The target is a bacterial clan AA aspartic protease.

Target sequence: MGHVFAEIVLINPRKPDLESIKVKALVDTGALMLCIPEHIALQLELETESMREVSVADGRNKNVPYVGPIRVNFEKRFCFVGALVLGNEVLLGAVPMEDMDLVVSPSRREITADPSSPNIPHARVKSSNSHFSLLLQ

Starting minibinder sequence: QSRRERFRAFFDRVRAALPPEARERFDAAIPLYLEILDNVPEDDPLSDEDYFRAFANGARLAMGPEAFRRYRRVV

Backbone model:
Amino acid sequence: MGHVFAEIVLINPRKPDLESIKVKALVDTGALMLCIPEHIALQLELETESMREVSVADGRNKNVPYVGPIRVNFEKRFCFVGALVLGNEVLLGAVPMEDMDLVVSPSRREITADPSSPNIPHARVKSSNSHFSLLLQ
Amino acid sequence: QSRRERFRAFFDRVRAALPPEARERFDAAIPLYLEILDNVPEDDPLSDEDYFRAFANGARLAMGPEAFRRYRRVV
């Protein structure tokens, strides 16, 4: 089973004259947030809302910009989210997936609508992740 | 009724359902939501309901789980 990718369009909803960016995002439901590389944040002229502490793969913590708002389009669905400026590729995390009522189809290696309740996503807060609890303060 | 007026009514309904501690953060986001709506083309094919859901979902972390459940019951 290889990686799952989704073709998404990223838009700065505050600057409609800017060209949108179409990318293949790596679907990573182990990540909570949308993650984007710095060059995409700059190209979309996104503003930094805050700095967020995240855990990187080597176990260290890192402060990264949290930027937005960003409109994410996938097929006929969309959401408004912020993103962490982190890494070299676009990661489509659990928040944008849930906000668009999307799930991974393992057998087809693609994203599909959540068949259980695509119009009423369940609210879940992972209390053990202190990096995201700062948003609620 | 204009789109702006419909969304103002929607925001008022959401605000009324929020606990006091979440209202300040929600109130702070309203100008941004209205700015985003002003940038939507008039011939946009998406419904007001699609935008209601997108804004509500985007505010989920700011609201907290209890307020978000109350909000979802009214939307």

Every structure and binding outcome described here comes from computation, not from experiment.

What happens when the starting binder, the first reference, takes E35I, L46N and R72Y together?

Prediction: Binding is expected to weaken greatly, and the variant cannot be placed reliably on the target. In the reference, E35 in helix 2 forms a salt bridge with target R14, loop residue L46 rests against target F78, and R72 in helix 4 hydrogen-bonds to the backbone of target N119. Isoleucine cannot form a salt bridge and asparagine is a poorer partner for an aromatic ring, but no single swap can be blamed.

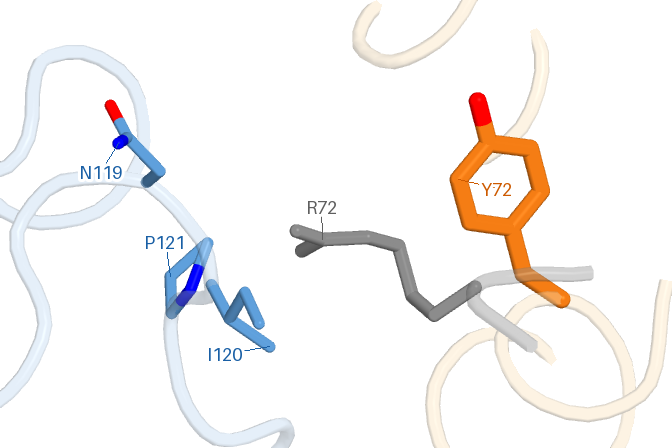
R72Y near target N119, I120 and P121, overlaid on the reference pose, with the old side chain gray, the new one orange and target residues blue. Throughout, dashed lines are the polar contacts of just the one model drawn; the description keeps to bonds found in a majority of the models.

What does D50V do in the binder's helix 3?

Prediction: This swap is expected to hurt badly, leaving no dependable binding pose. D50 lies against target F78, and a hydrophobic valine might seem a natural neighbor for that ring. The contacts do not explain the loss, though valine's branched shape is generally a poor fit for helices.

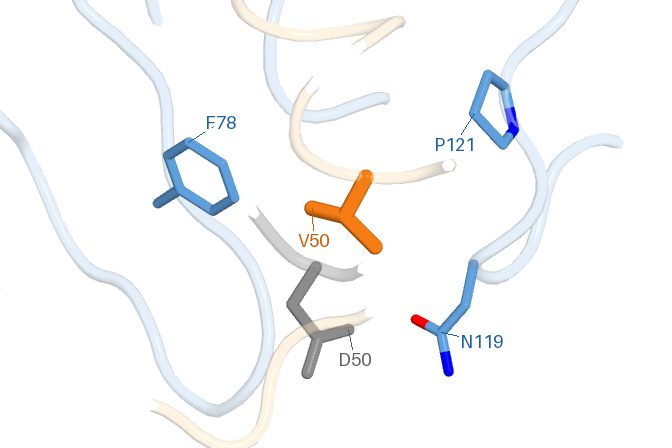
D50V with target F78, N119 and P121.

How does the binder respond to E35W alone?

Prediction: Predicted binding is sharply reduced, and the pose becomes uncertain. E35 both touches target R14 and pairs with its positive charge. Tryptophan can stack against arginine but carries no charge, so the result suggests that this helix 2 position needs its acidic group.

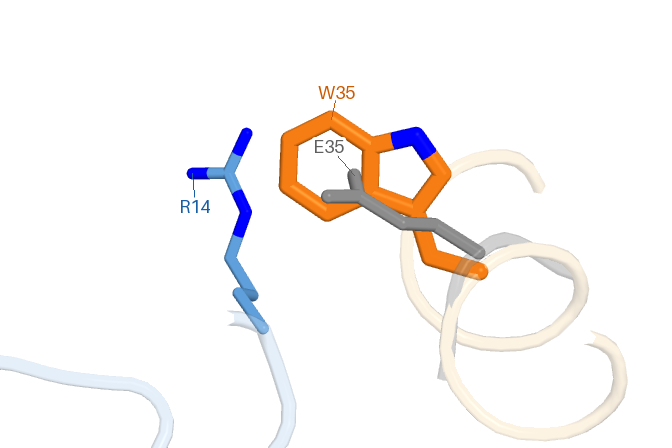
E35W beside target R14, overlaid on the reference pose.

What follows from L46Y in the binder's loop?

Prediction: Predicted binding is greatly improved. Where leucine touches only target F78, tyrosine also reaches target K76. Its broad ring probably covers more of this patch, which offers an aromatic side chain and the hydrocarbon stem of a lysine. The pose shifts, and binder L61 loses contact with target M33. L46Y is carried forward into a new reference.

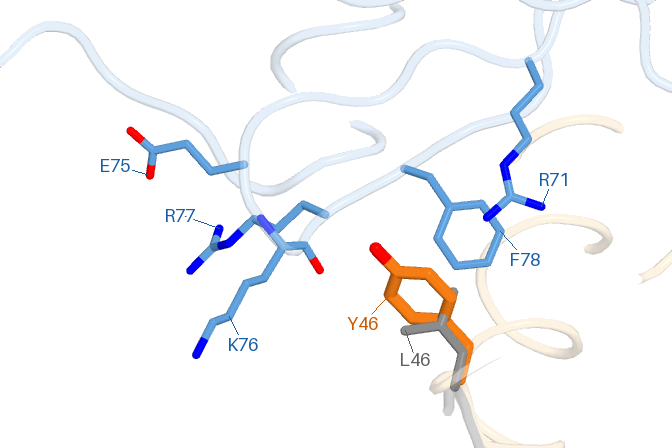
L46Y among target R71, E75, K76, R77 and F78.

What if Y46E is combined with A59W?

Prediction: The pair is predicted to weaken binding severely, and no reliable pose emerges. Glutamate removes the ring that lies against target K76 and F78, while tryptophan adds bulk at a helix 3 position with no regular target contact. Either could be responsible, and the reference keeps Y46 and A59.

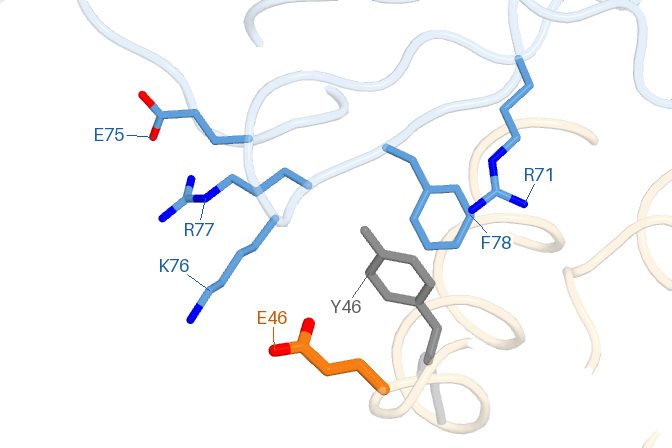
Y46E near target K76, R77 and F78, overlaid on the reference pose.

How does Y46I compare with the reference?

Prediction: Predicted binding is reduced. Isoleucine still touches target F78 but no longer reaches K76, and the binder adopts a different pose. Since both leucine and isoleucine fall short of tyrosine, this loop position seems to reward a ring's reach and flat surface beyond hydrophobicity alone. Y46 stays.

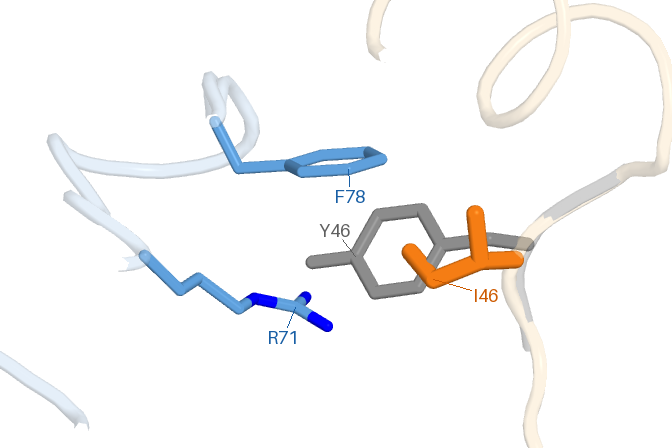
Y46I with target R71 and F78, with the reference binder overlaid on the new pose.

What comes of making R25N, L32M and E35W in helix 2?

Prediction: A large loss of binding is expected, with no trustworthy placement of the variant. In the reference, R25 only grazes target Q137, L32 nestles against target R14 and P69, and E35 pairs with R14. E35W is already damaging alone and could account for the result, so little can be learned about the other swaps.

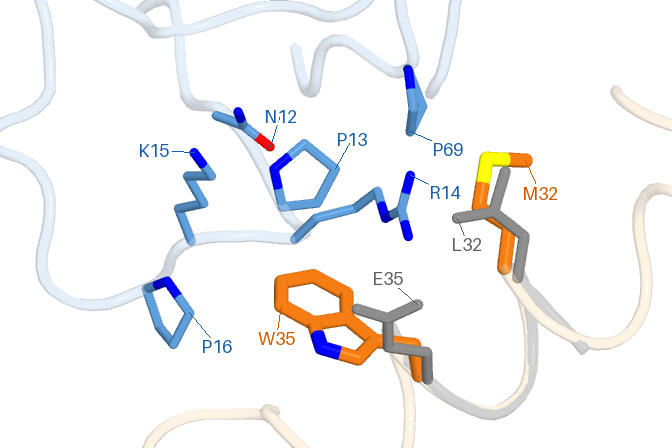
L32M and E35W near target P13, R14, P16 and P69, overlaid on the reference pose.

What is the effect of D50I with M63E?

Prediction: These helix 3 swaps are expected to hurt greatly, and the pose is left unresolved. D50 touches target F78, whereas M63 has no consistent partner on the target. Isoleucine is branched and uncharged like the valine tried earlier at position 50, so it may cause the same trouble, although the new charge at 63 could also contribute.

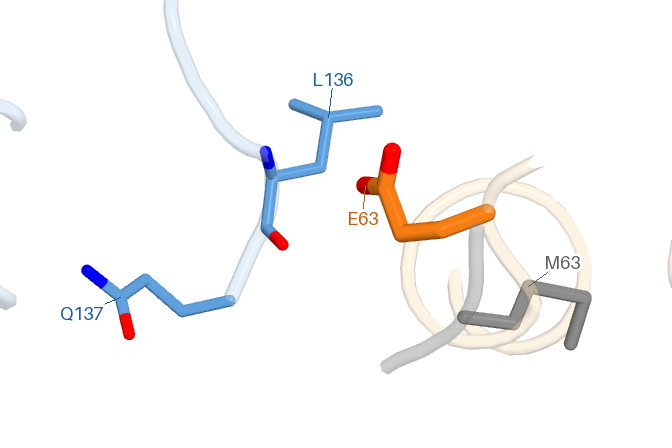
M63E near target L136 and Q137, overlaid on the reference pose.

How do N39I and F55W fare together?

Prediction: Predicted binding is much reduced, and the variant finds no convincing pose. N39 in helix 2 hydrogen-bonds to the backbone of target P13 and touches P16, while F55 in helix 3 sits against target F80. An isoleucine side chain cannot make that hydrogen bond, and tryptophan may crowd F80. The two effects cannot be separated.

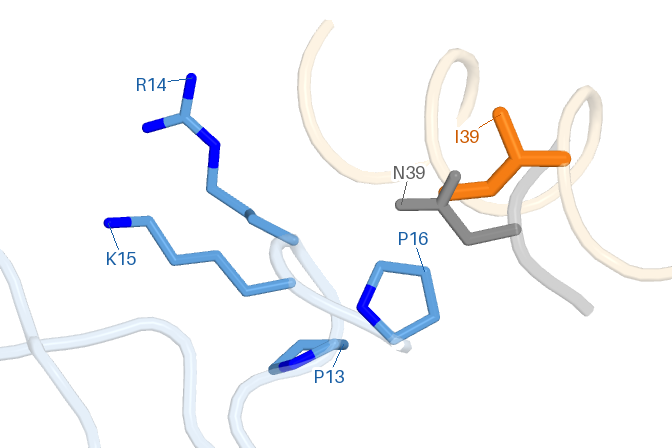
N39I beside target P13, R14, K15 and P16, overlaid on the reference pose.

What do G58S and L61E bring to helix 3?

Prediction: Together they are predicted to strengthen binding. Neither position has a lasting target contact in the reference. In the shifted pose, S58 touches target F80, while E61 still has no regular partner. Serine may fill a small gap beside the ring and steady the helix better than glycine, but the gain belongs to the pair. Both swaps enter the reference.

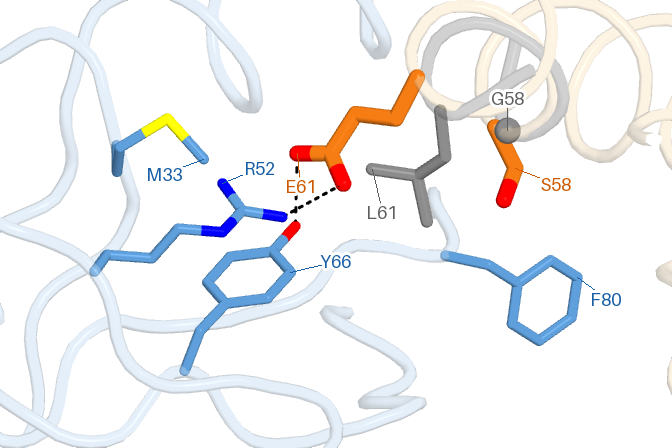
G58S and L61E with target M33, R52, Y66 and F80, with the previous reference overlaid on the new pose.

What happens with P45E, F55L and F68Y?

Prediction: Predicted binding is improved. In helix 4, F68 touches target F132, whereas Y68 hydrogen-bonds to target D99, an interaction that tyrosine's hydroxyl makes possible. L55 keeps the contact with target F80, and loop position 45 has no stable target contact before or after.

As the pose shifts, binder I36 picks up contact with target P69 and binder R60 with target V95, while binder N57 loses its contact and backbone hydrogen bond with target D99. The Y68 hydrogen bond is a plausible contributor, but no variant isolates it. All three swaps are carried forward.

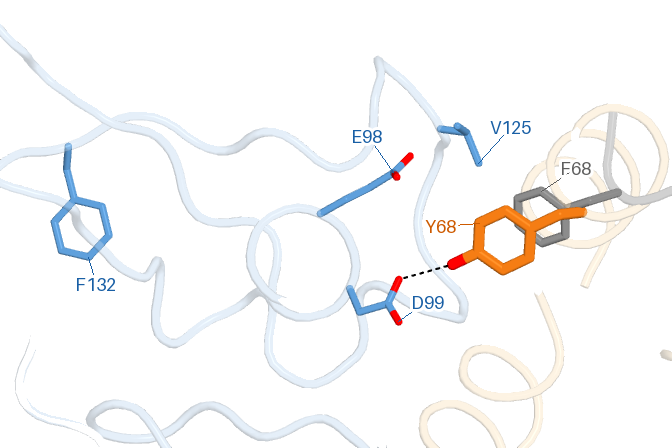
F68Y with target E98, D99, V125 and F132.

What does A59L do on its own in helix 3?

Prediction: Binding is predicted to weaken substantially. A59 has no regular target contact, and leucine only brushes target L136. The pose shifts and binder N57 returns to target D99, but binder R60 leaves target V95, and binder E61 loses the salt bridge it makes with target R52 in the current reference. Together with the variant containing A59W, this suggests that bulk here disturbs how the helix sits. A59 is retained.

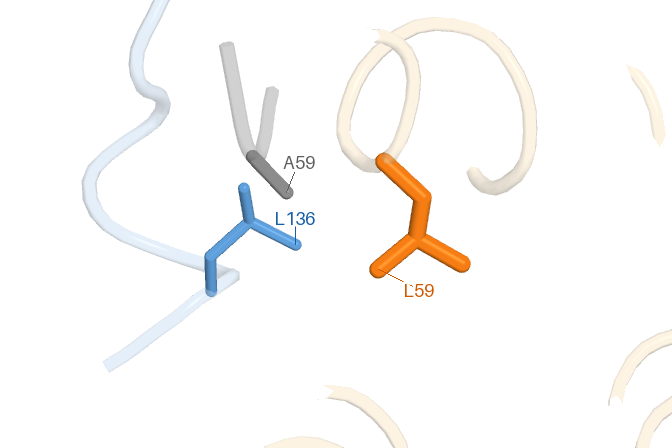
A59L near target L136.

How does the combination of I36R, D50Q and R72Y turn out?

Prediction: It is expected to hurt severely, with no credible pose for the complex. I36 in helix 2 sits against target P13, P69 and F80, a nonpolar patch that probably suits a charged arginine poorly. D50Q again alters a neighbor of target F78, while R72 has no persistent target contact in this reference. The damage cannot be assigned to one swap.

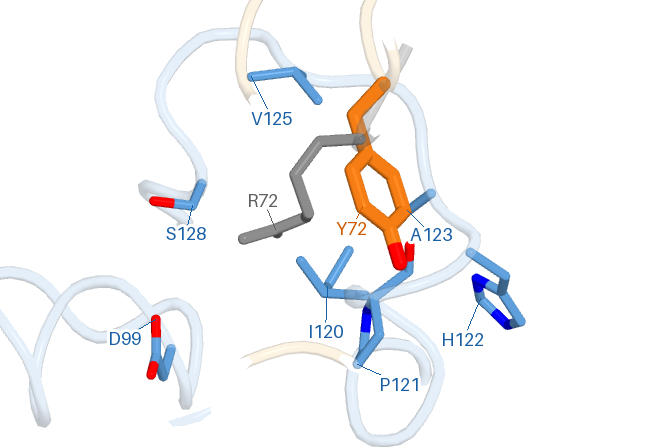
R72Y near target D99, P121, H122 and V125, overlaid on the reference pose.

Does Q1M, at the binder's N-terminus, make a difference?

Prediction: Predicted binding is reduced. Neither glutamine nor methionine holds a contact with the target, although the pose shifts. The contacts offer no explanation, and Q1 stays.

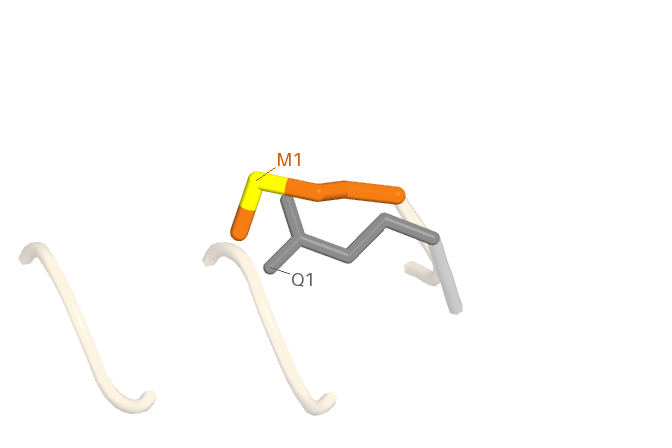
Q1M, with the reference binder overlaid on the new pose and no target residue close enough to draw.

What results from A62L in helix 3 with P65E in helix 4?

Prediction: The two swaps are predicted to weaken binding markedly. Neither position engages the target consistently, before or after. The pose shifts, and binder N57 regains its contact and backbone hydrogen bond with target D99, so an added hydrogen bond need not mean a better design. The swaps may disturb the junction between the helices, but the contacts leave the cause open.

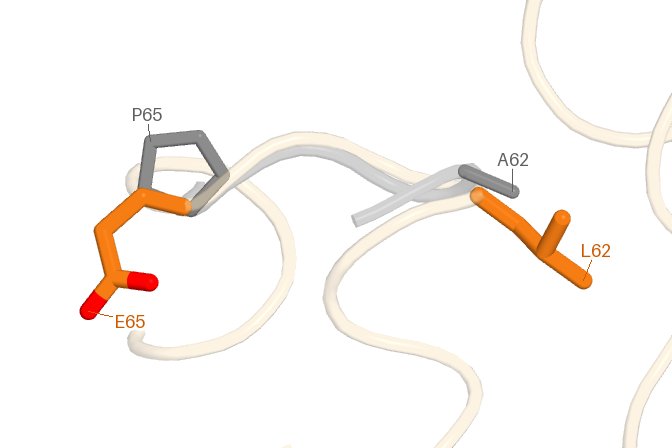
A62L and P65E, with the reference binder overlaid on the new pose and no target residue close enough to draw.

What about D50E and R60K, two helix 3 swaps that preserve charge?

Prediction: Predicted binding is greatly reduced. E50 still touches target F78. R60 lies against target V95 and forms salt bridges with E98 and D99, whereas K60 keeps only the bridge to D99. The pose shifts, and binder E61 loses its salt bridge with target R52. Arginine's broad charged tip probably spans the neighboring acids better than lysine's, though D50E may share the blame. The reference stands.

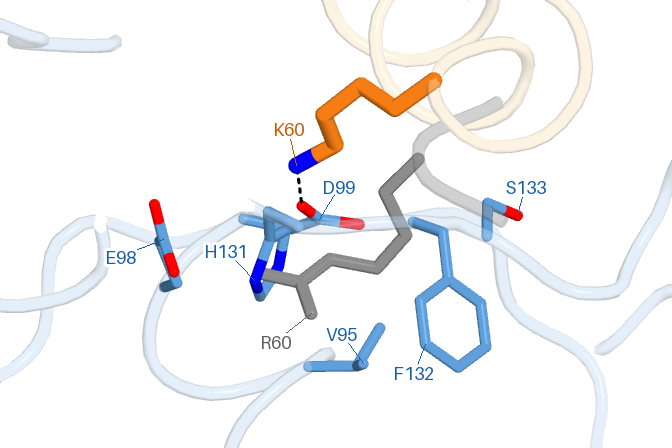
R60K with target V95, E98, D99 and F132.

The best design carries P45E, L46Y, F55L, G58S, L61E and F68Y. Its predicted binding is greatly improved over the start, and its interface is modelled with confidence.

Final sequence: QSRRERFRAFFDRVRAALPPEARERFDAAIPLYLEILDNVPEDDEYSDEDYFRALANSAREAMGPEAYRRYRRVV

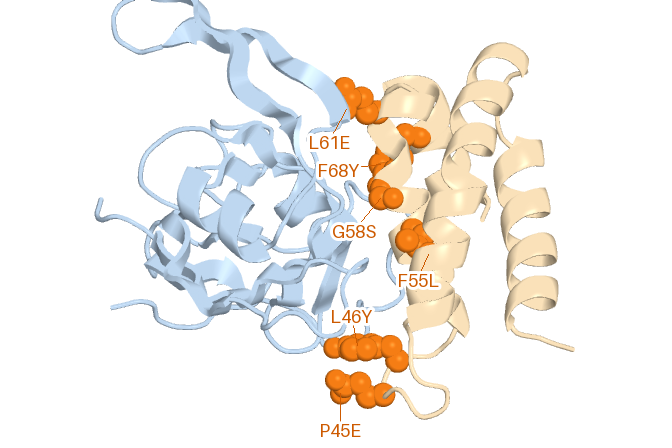
The whole final complex, with the target pale blue, the binder pale orange and side chains that differ from the start shown as orange spheres.

The predictions favor a binder that covers target F78 and F80. The clearest gain comes from tyrosine at binder position 46, which in the final model lies against target F78 and K76 and hydrogen-bonds to the K76 backbone. Binder Y51 and A54 touch both rings, with Y51 also hydrogen-bonding to target R71. Hydrophobic I36 and L55 and the small S58 sit against F80, and binder L32 and I36 extend the nonpolar surface to target P69.

Around this core, the favored design has well-matched polar side chains: acidic E35 for target R14, the amide of N39 for the target P13 backbone, acidic E61 for target R52, R60 for target E98 and D99, and the hydroxyl of Y68 for D99. Apart from E35, support for these comes from modelled contacts and combined swaps.

The predictions argue against removing the charge at binder position 35, giving up the ring at 46 or enlarging A59. They also favor keeping D50, since every variant that replaces it fares much worse, though only valine is tested alone. Even positions away from the target, such as 1, 62 and 65, call for caution, because variants altered there also lose predicted binding.